# Nanobody variants against an Oceanospirillaceae ester cyclase

The surface that the nanobody covers on this Oceanospirillaceae ester cyclase is mostly β-strand, bordered by a loop and a stretch of helix. It presents acidic side chains alongside small and nonpolar ones. All complexes described here are models, and the binding outcomes drawn from them are computed rather than measured.

Target sequence: MTEDNKKLVEQFIYHAWGKGRYHLVRQMIARDFLYHACQSMATNGIDVLIDEIDTLRKALGDFDLVIEDILGEGDRVISVMTLCGTFNKSVFGISPNQKAIGITCAITWQLQRGRVRHMNVMIDMANIQRQLAAA

Starting nanobody (VHH): QVQLQESGGGLVQAGGSLRLSCAASGNTSSINLIGWYRQAPGKEREFVAAITSRGNTIYADSVKGRFTISRDNAKNTVYLQMNSLKPEDTAVYYCASSFGRYWGQGTQVTVSS

Computed backbone of the complex, before any changes:
Amino acid sequence: MTEDNKKLVEQFIYHAWGKGRYHLVRQMIARDFLYHACQSMATNGIDVLIDEIDTLRKALGDFDLVIEDILGEGDRVISVMTLCGTFNKSVFGISPNQKAIGITCAITWQLQRGRVRHMNVMIDMANIQRQLAAA
Amino acid sequence: QVQLQESGGGLVQAGGSLRLSCAASGNTSSINLIGWYRQAPGKEREFVAAITSRGNTIYADSVKGRFTISRDNAKNTVYLQMNSLKPEDTAVYYCASSFGRYWGQGTQVTVSS
Repeated sequence: MTEDNKKLVEQFIYHAWGKGRYHLVRQMIARDFLYHACQSMATNGIDVLIDEIDTLRKALGDFDLVIEDILGEGDRVISVMTLCGTFNKSVFGISPNQKAIGITCAITWQLQRGRVRHMNVMIDMANIQRQLAAA
Repeated sequence: QVQLQESGGGLVQAGGSLRLSCAASGNTSSINLIGWYRQAPGKEREFVAAITSRGNTIYADSVKGRFTISRDNAKNTVYLQMNSLKPEDTAVYYCASSFGRYWGQGTQVTVSS
């Protein structure tokens, strides 16, 4: 069960951020799916999540991702990943600089009956600002 | 926790080559995204190159075509092969994980004319 939940999260990450296969992502969520981003006080549905993922994937040239860690206990998973590439289009209200960038985020997940029910996404904005200042 | 240790720095004449190594240690095999940065005296630390766990590479324009980043997952080690070295490549070279979340102590590279 915990190992199945970690595998489901890994698959979700690669479909969503890795491949942009959003039709598969929609099949992996619970009917009452909720998503919360660290920069927003509002909770959101799957359409907002997919739009944000698509924007980010298009903003980074030669896009790639690395899952740094996945830990699980019960119906909860925590993942840390870094999204990287060449910063070519605006994202997060930040102007592009055409240089290498890494965006590290931590995600907490709640799974229910093999589906993603809740996500909280936390982005390391301080590190992004440091990379931009050094560029 | 991940700990990073650089090695392979030294003194080399312009046009020469060096190979830097970055060995990772910690409670996981956590060399998933490793990069190299460098800092010359009086200058800001700058990005040099990075490699993902899938083997994709990113290079700064100033080193593209001269430097090659690679990895040996069995050894948890990332390498920076530096060819056609120039005096302006003189710097302390740092390996870092995840674009600067963890840093090594640095290794000095000096390129004489």

Residues are numbered sequentially along each chain, not by an antibody convention. At the start, the binder's CDR1 lies over target Val66 and Thr82, its CDR2 meets Asp64 and Cys84, and its CDR3 reaches Glu68, Ala100 to Gly102, and Gln131. Every mutation is in the binder, and each variant is made from and compared with the best design so far, called the template.

## 1. N56G

Think of N56G as a large downgrade to predicted binding. Binder Asn56, in CDR2, packs against target Asp64 and hydrogen-bonds to it, whereas the glycine variant has no reliable modelled placement. Removing the side chain probably takes away a polar anchor and loosens the loop.

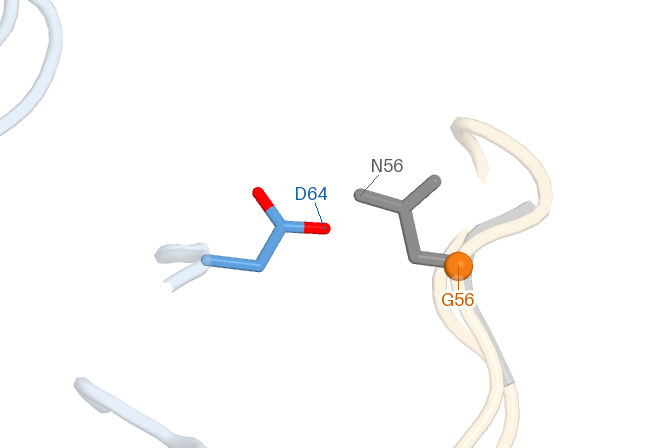
N56G beside target Asp64, with the old side chain gray, the new residue orange and target residues blue, as in all close-ups. Throughout, dashed lines are the polar contacts of just the one model drawn; the text follows the consensus of the predictions, so the two can differ.

## 2. N32K, N56K and I58Y

Binding is evaluated for N32K, N56K and I58Y together, which help it in the model. In CDR1, Lys32 keeps the asparagine's packing on target Val66 and its hydrogen bond to the Ile67 backbone. Lys56 trades the hydrogen bond to target Asp64 for a salt bridge with Asp62, and rests against both. Where Ile58 met only target Cys84, Tyr58 also covers Gly85 and Ala100 and hydrogen-bonds to the Asp62 backbone.

Elsewhere, binder Leu33 reaches target Cys84, Phe47 gains a backbone hydrogen bond with Ala134, and Arg101 pairs with Asp124. A positive charge and a broad ring plausibly suit this acidic edge and its small neighbors, but their contributions cannot be separated here. The variant becomes the template.

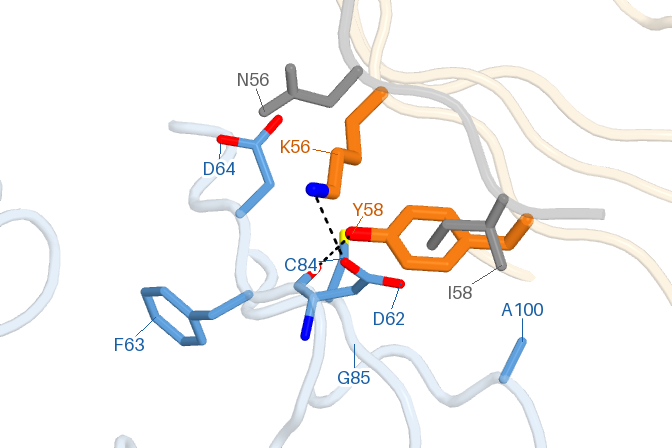
I58Y and N56K among target Asp62, Asp64, Cys84, Gly85 and Ala100.

## 3. F99S, G100H and R101H

With F99S, G100H and R101H in CDR3, predicted affinity falls far below the template's. Binder Phe99 packs on target Ile101, Gly102 and Gln131, Gly100 grazes Asn127, and Arg101 contacts Thr104 and pairs with Asp124. The variant cannot be placed with confidence. Lost aromatic surface, added bulk and lost charge could each contribute.

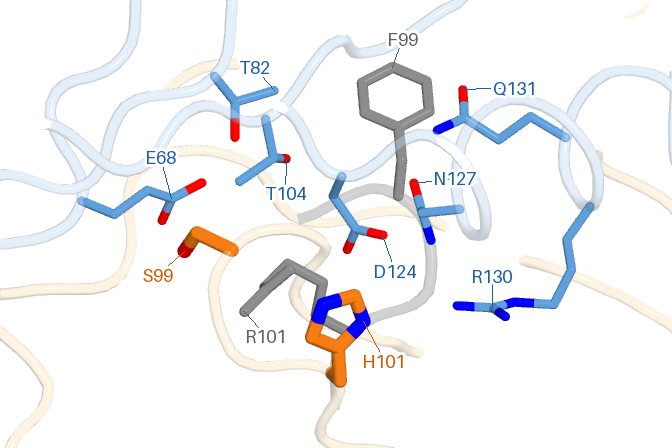
F99S and R101H, laid onto the template's pose, near target Thr104, Asp124, Asn127 and Gln131.

## 4. S98N

The binder with S98N is predicted to underperform the template by a wide margin. Ser98, in CDR3, hydrogen-bonds to target Glu68, which the asparagine only brushes. Binder Phe99 also loses its backbone hydrogen bond to target Asn127, and Arg101 leaves Thr104. The longer amide may fit poorly where a short hydroxyl reaches, disturbing the loop.

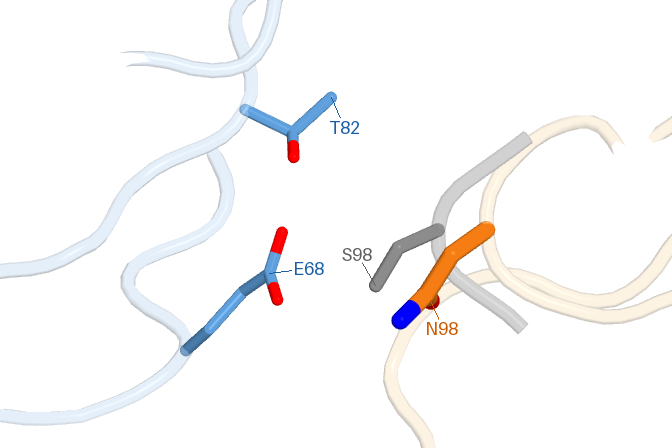
S98N beside target Glu68 and Thr82.

## 5. K32I

Looking at K32I, the computed verdict is strongly unfavorable. Isoleucine still packs on target Val66 but lacks the lysine's hydrogen bond to the Ile67 backbone. The bonds from binder Phe47 to target Ala134 and from Arg54 to the Leu65 backbone also disappear. A branched, nonpolar residue may shift the binder along this strand.

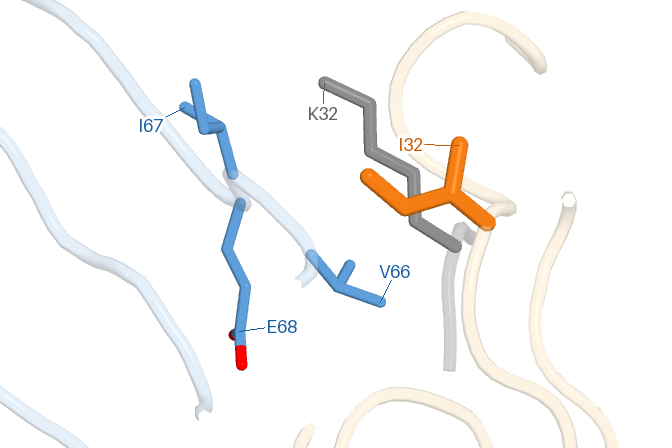
K32I against target Val66, Ile67 and Glu68.

## 6. L33K

L33K amounts to a severe downgrade in modelled binding. Leu33, in CDR1, sits on target Val66, Thr82 and Cys84, and with lysine no convincing complex emerges. Burying a charge against this largely nonpolar patch is probably costly.

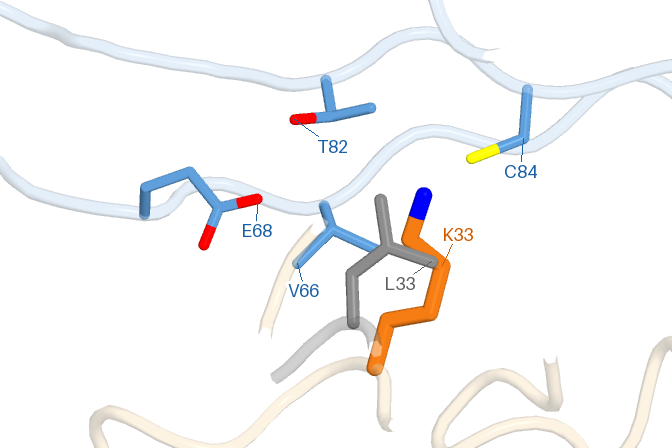
L33K over target Val66, Thr82 and Cys84.

## 7. Y58S

Evaluated alone, Y58S greatly hurts predicted binding. Binder Tyr58 spans target Cys84, Gly85 and Ala100 while bonding to the Asp62 backbone, and the serine variant finds no dependable position. Serine retains a hydroxyl, but presumably lacks the reach and surface to do either job.

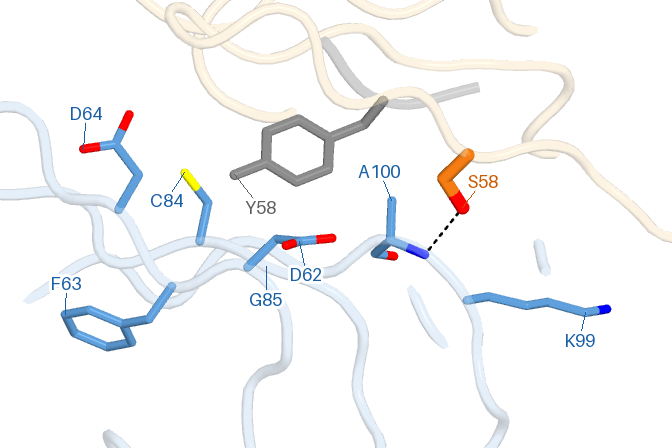
Y58S near target Asp62, Cys84, Gly85 and Ala100.

## 8. F99Y

With F99Y on the binder, computed affinity decreases relative to the template. Tyrosine keeps the phenylalanine's contact with target Gly102 but loses Ile101, Gln131 and the backbone bond to Asn127. Binder Phe47, Arg54 and Arg101 lose contacts too, suggesting that the binder shifts to accommodate the added hydroxyl.

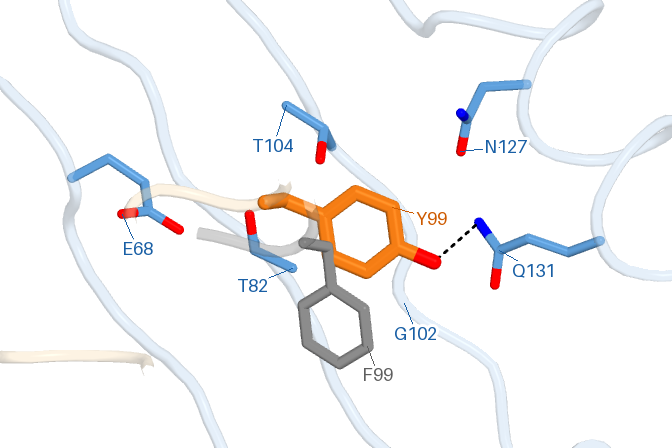
F99Y near target Gly102, Asn127 and Gln131, with the template laid onto the new pose.

## 9. L33F

The binder with L33F is expected to fall well short of the template. Leucine's packing on target Val66, Thr82 and Cys84 gives way to an uncertain placement. Phenylalanine is also hydrophobic, so the likely problem is the size and shape of its ring.

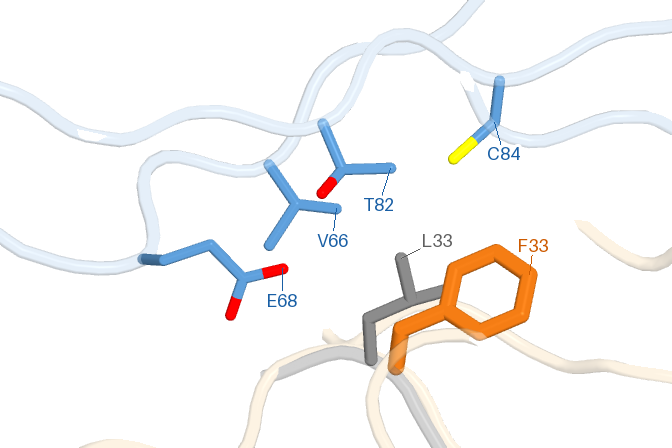
L33F over target Val66, Thr82 and Cys84.

## 10. L33I

For L33I, the predicted verdict is favorable. Isoleucine touches the same target residues as leucine: Val66, Thr82 and Cys84. Its β-branched shape may fit better, although the contacts do not explain the gain. Binder Thr52 stops packing on target Asp64, and Lys32 loses its bond to the Ile67 backbone, so that bond alone is unlikely to explain the K32I result. L33I joins the template.

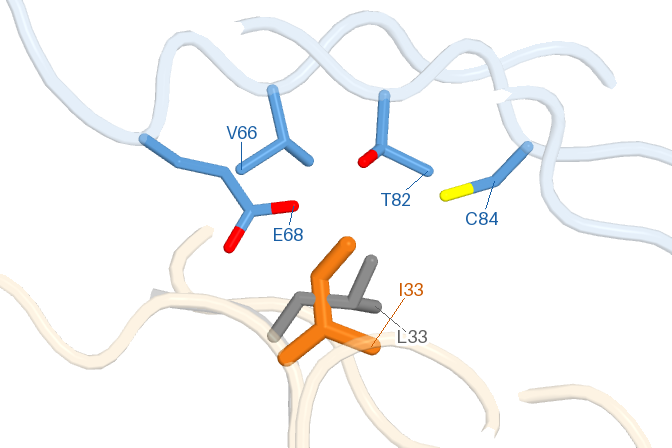
L33I over target Val66, Thr82 and Cys84.

## 11. G100L

Think of G100L as a downgrade to computed binding. Binder Gly100 skims target Asn127, and leucine adds only glancing contact with Arg130 and Ala134. The side chain finds little to pack against and may restrict a CDR3 conformation that glycine permits.

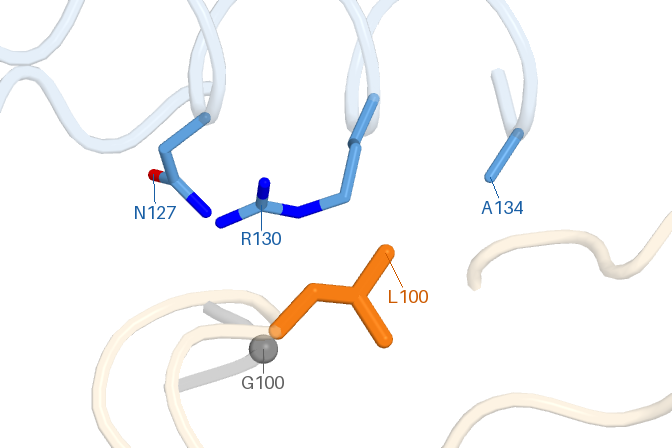
G100L beside target Asn127, Arg130 and Ala134.

## 12. S53L, Y58N and F99H

Tested together, S53L, Y58N and F99H badly hurt modelled binding. Ser53, in CDR2, lies at the fringe of target Val66, while Tyr58 and Phe99 both pack extensively, sharing target Cys84. No trustworthy complex is obtained for the variant. Making both aromatic residues smaller and more polar is a plausible cause, though no mutation is isolated.

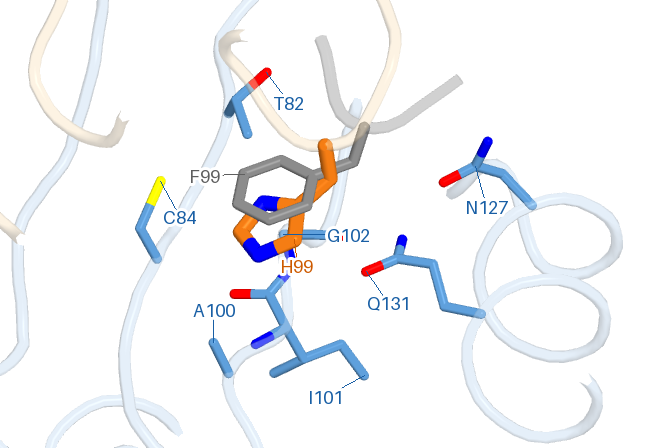
F99H among target Cys84, Ile101, Gly102, Asn127 and Gln131.

## 13. R54N

With R54N in CDR2, predicted affinity increases relative to the template. Arginine packs on target Asp64 and forms a salt bridge with it. Asparagine keeps the packing and instead hydrogen-bonds to both Asp64 and the Leu65 backbone. A compact amide may match this strand better than a long, flexible cation, even beside an acid. R54N is carried forward.

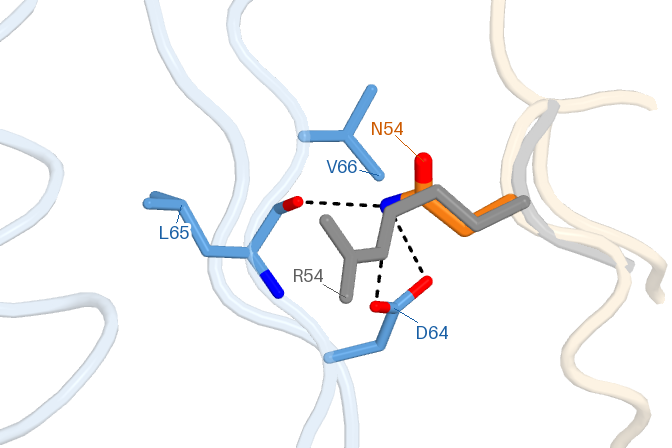
R54N against target Asp64, Leu65 and Val66.

## 14. G100Q

The binder with G100Q is predicted to trail the template by far. Like glycine, glutamine makes only marginal contact with target Asn127, and framework Tyr37 loses its packing on target Ala134. These small changes hardly explain so large a drop, but, as with leucine, the loop may need glycine's conformational freedom.

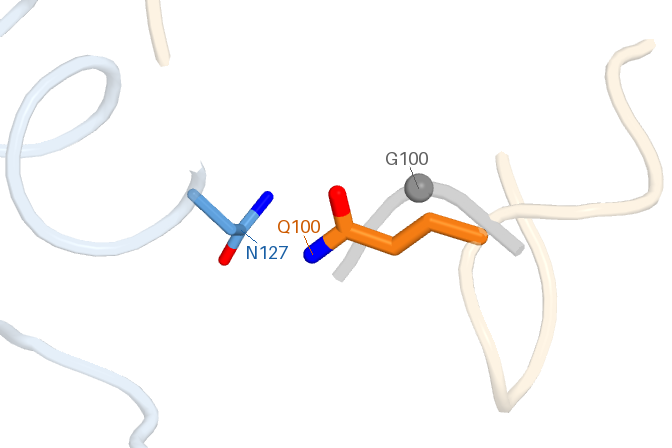
G100Q beside target Asn127, with the template laid onto the new pose.

## 15. K56Y, F99Q and R101S

Looking at K56Y, F99Q and R101S, the modelled verdict is very unfavorable. In the template, Lys56 pairs with target Asp62, Phe99 packs from Cys84 across to Gln131, and Arg101 now pairs with Glu68. The variant's placement is unresolved. It removes positive charges and an aromatic anchor at once, so the cost cannot be apportioned.

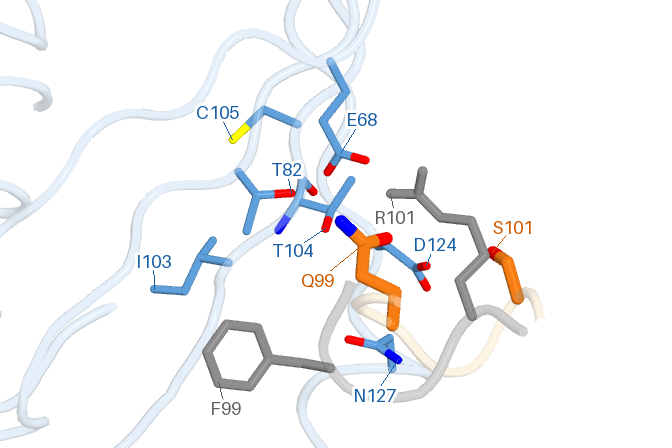
F99Q and R101S, laid onto the template's pose, near target Glu68, Thr82, Thr104 and Asn127.

## 16. S30G

Think of S30G as roughly neutral for predicted binding. Serine and glycine at this CDR1 position both sit at the margin of target Glu68, so the hydroxyl appears to contribute little. The template keeps Ser30.

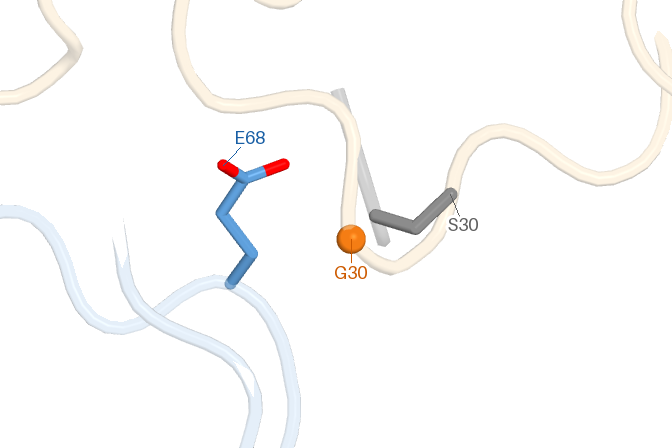
S30G near target Glu68.

## 17. S30G, T57K and R101Y

Evaluated together, S30G, T57K and R101Y neither clearly help nor hurt computed binding. Binder positions 30 and 57 remain peripheral to target Glu68 and Asp62, respectively. Tyr101 gives up the arginine's salt bridge with target Glu68, packs on Thr104, Asp124 and Asn127, and hydrogen-bonds to Asp124. The new contacts may offset the lost ion pair. The template is unchanged.

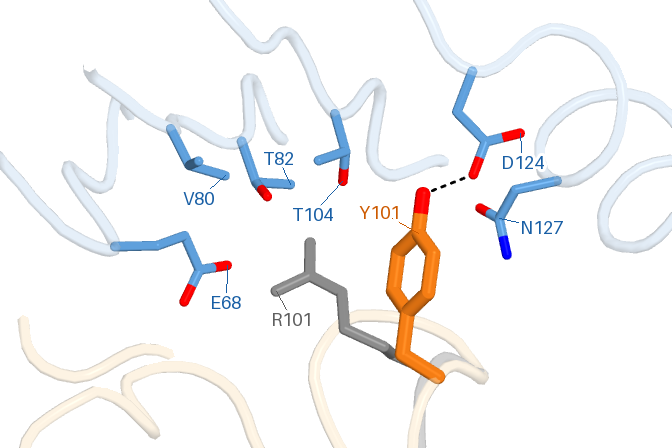
R101Y among target Glu68, Thr104, Asp124 and Asn127.

## 18. Y58I

With Y58I on the binder, predicted affinity drops sharply. The restored isoleucine packs on target Cys84 and Ala100, but loses Gly85 and both the packing and the backbone hydrogen bond at Asp62. This reversion isolates Tyr58 in the present template and suggests that its reach and hydroxyl matter beyond hydrophobicity alone.

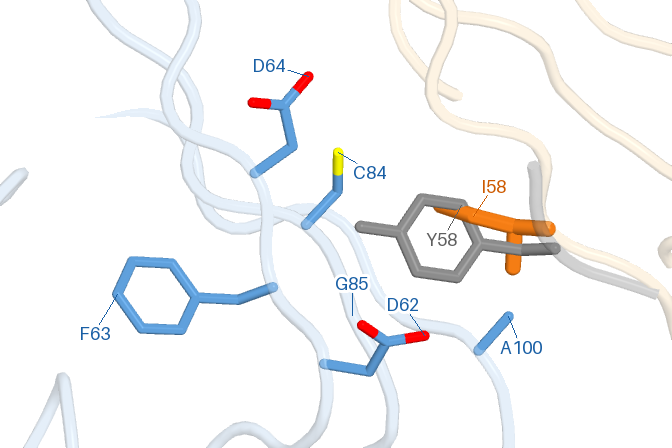
Y58I near target Asp62, Cys84, Gly85 and Ala100.

## Final design and the preferences of the target

The best design is variant 13, carrying N32K, L33I, R54N, N56K and I58Y. It is predicted to bind far better than the starting nanobody, and its interface is modelled with confidence.

Final sequence: QVQLQESGGGLVQAGGSLRLSCAASGNTSSIKIIGWYRQAPGKEREFVAAITSNGKTYYADSVKGRFTISRDNAKNTVYLQMNSLKPEDTAVYYCASSFGRYWGQGTQVTVSS

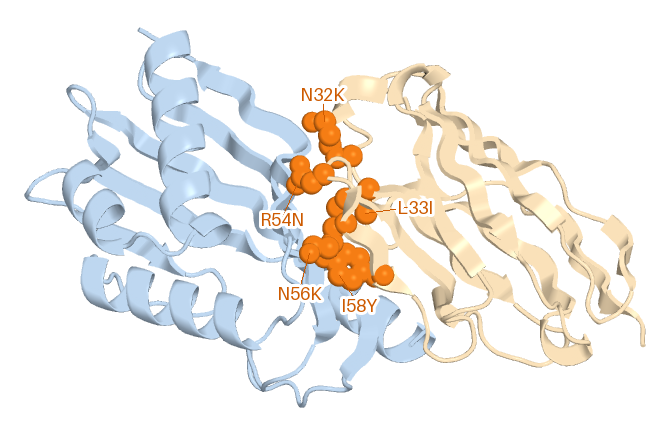
The final complex, with the target pale blue, the binder pale orange and side chains that differ from the start as orange spheres.

The predictions favor a closely fitted nonpolar center: isoleucine at binder position 33 over target Val66 and Thr82, phenylalanine at 99 over Cys84, Ile101, Gly102 and Gln131, and tyrosine at 58 reaching from Ala100 to the Asp62 backbone. Framework Tyr37 and Phe47 add contacts at target Ala134 and Ala100, but are not varied.

Along the acidic edge, the models favor well-placed polar groups. Binder Thr52 and Asn54 hydrogen-bond to target Asp64, Lys56 pairs with Asp62, and the small Ser98 bonds to Glu68. A salt bridge is not always the better choice: asparagine is preferred to arginine at 54, and tyrosine is tolerated at 101 in one combination. Binder positions 30 and 57 appear permissive.

The predictions argue against lysine or a bulky ring at binder position 33, isoleucine in place of Lys32, glycine at 56, a smaller residue at 58, a longer one at 98, an added hydroxyl at 99, and replacing Gly100.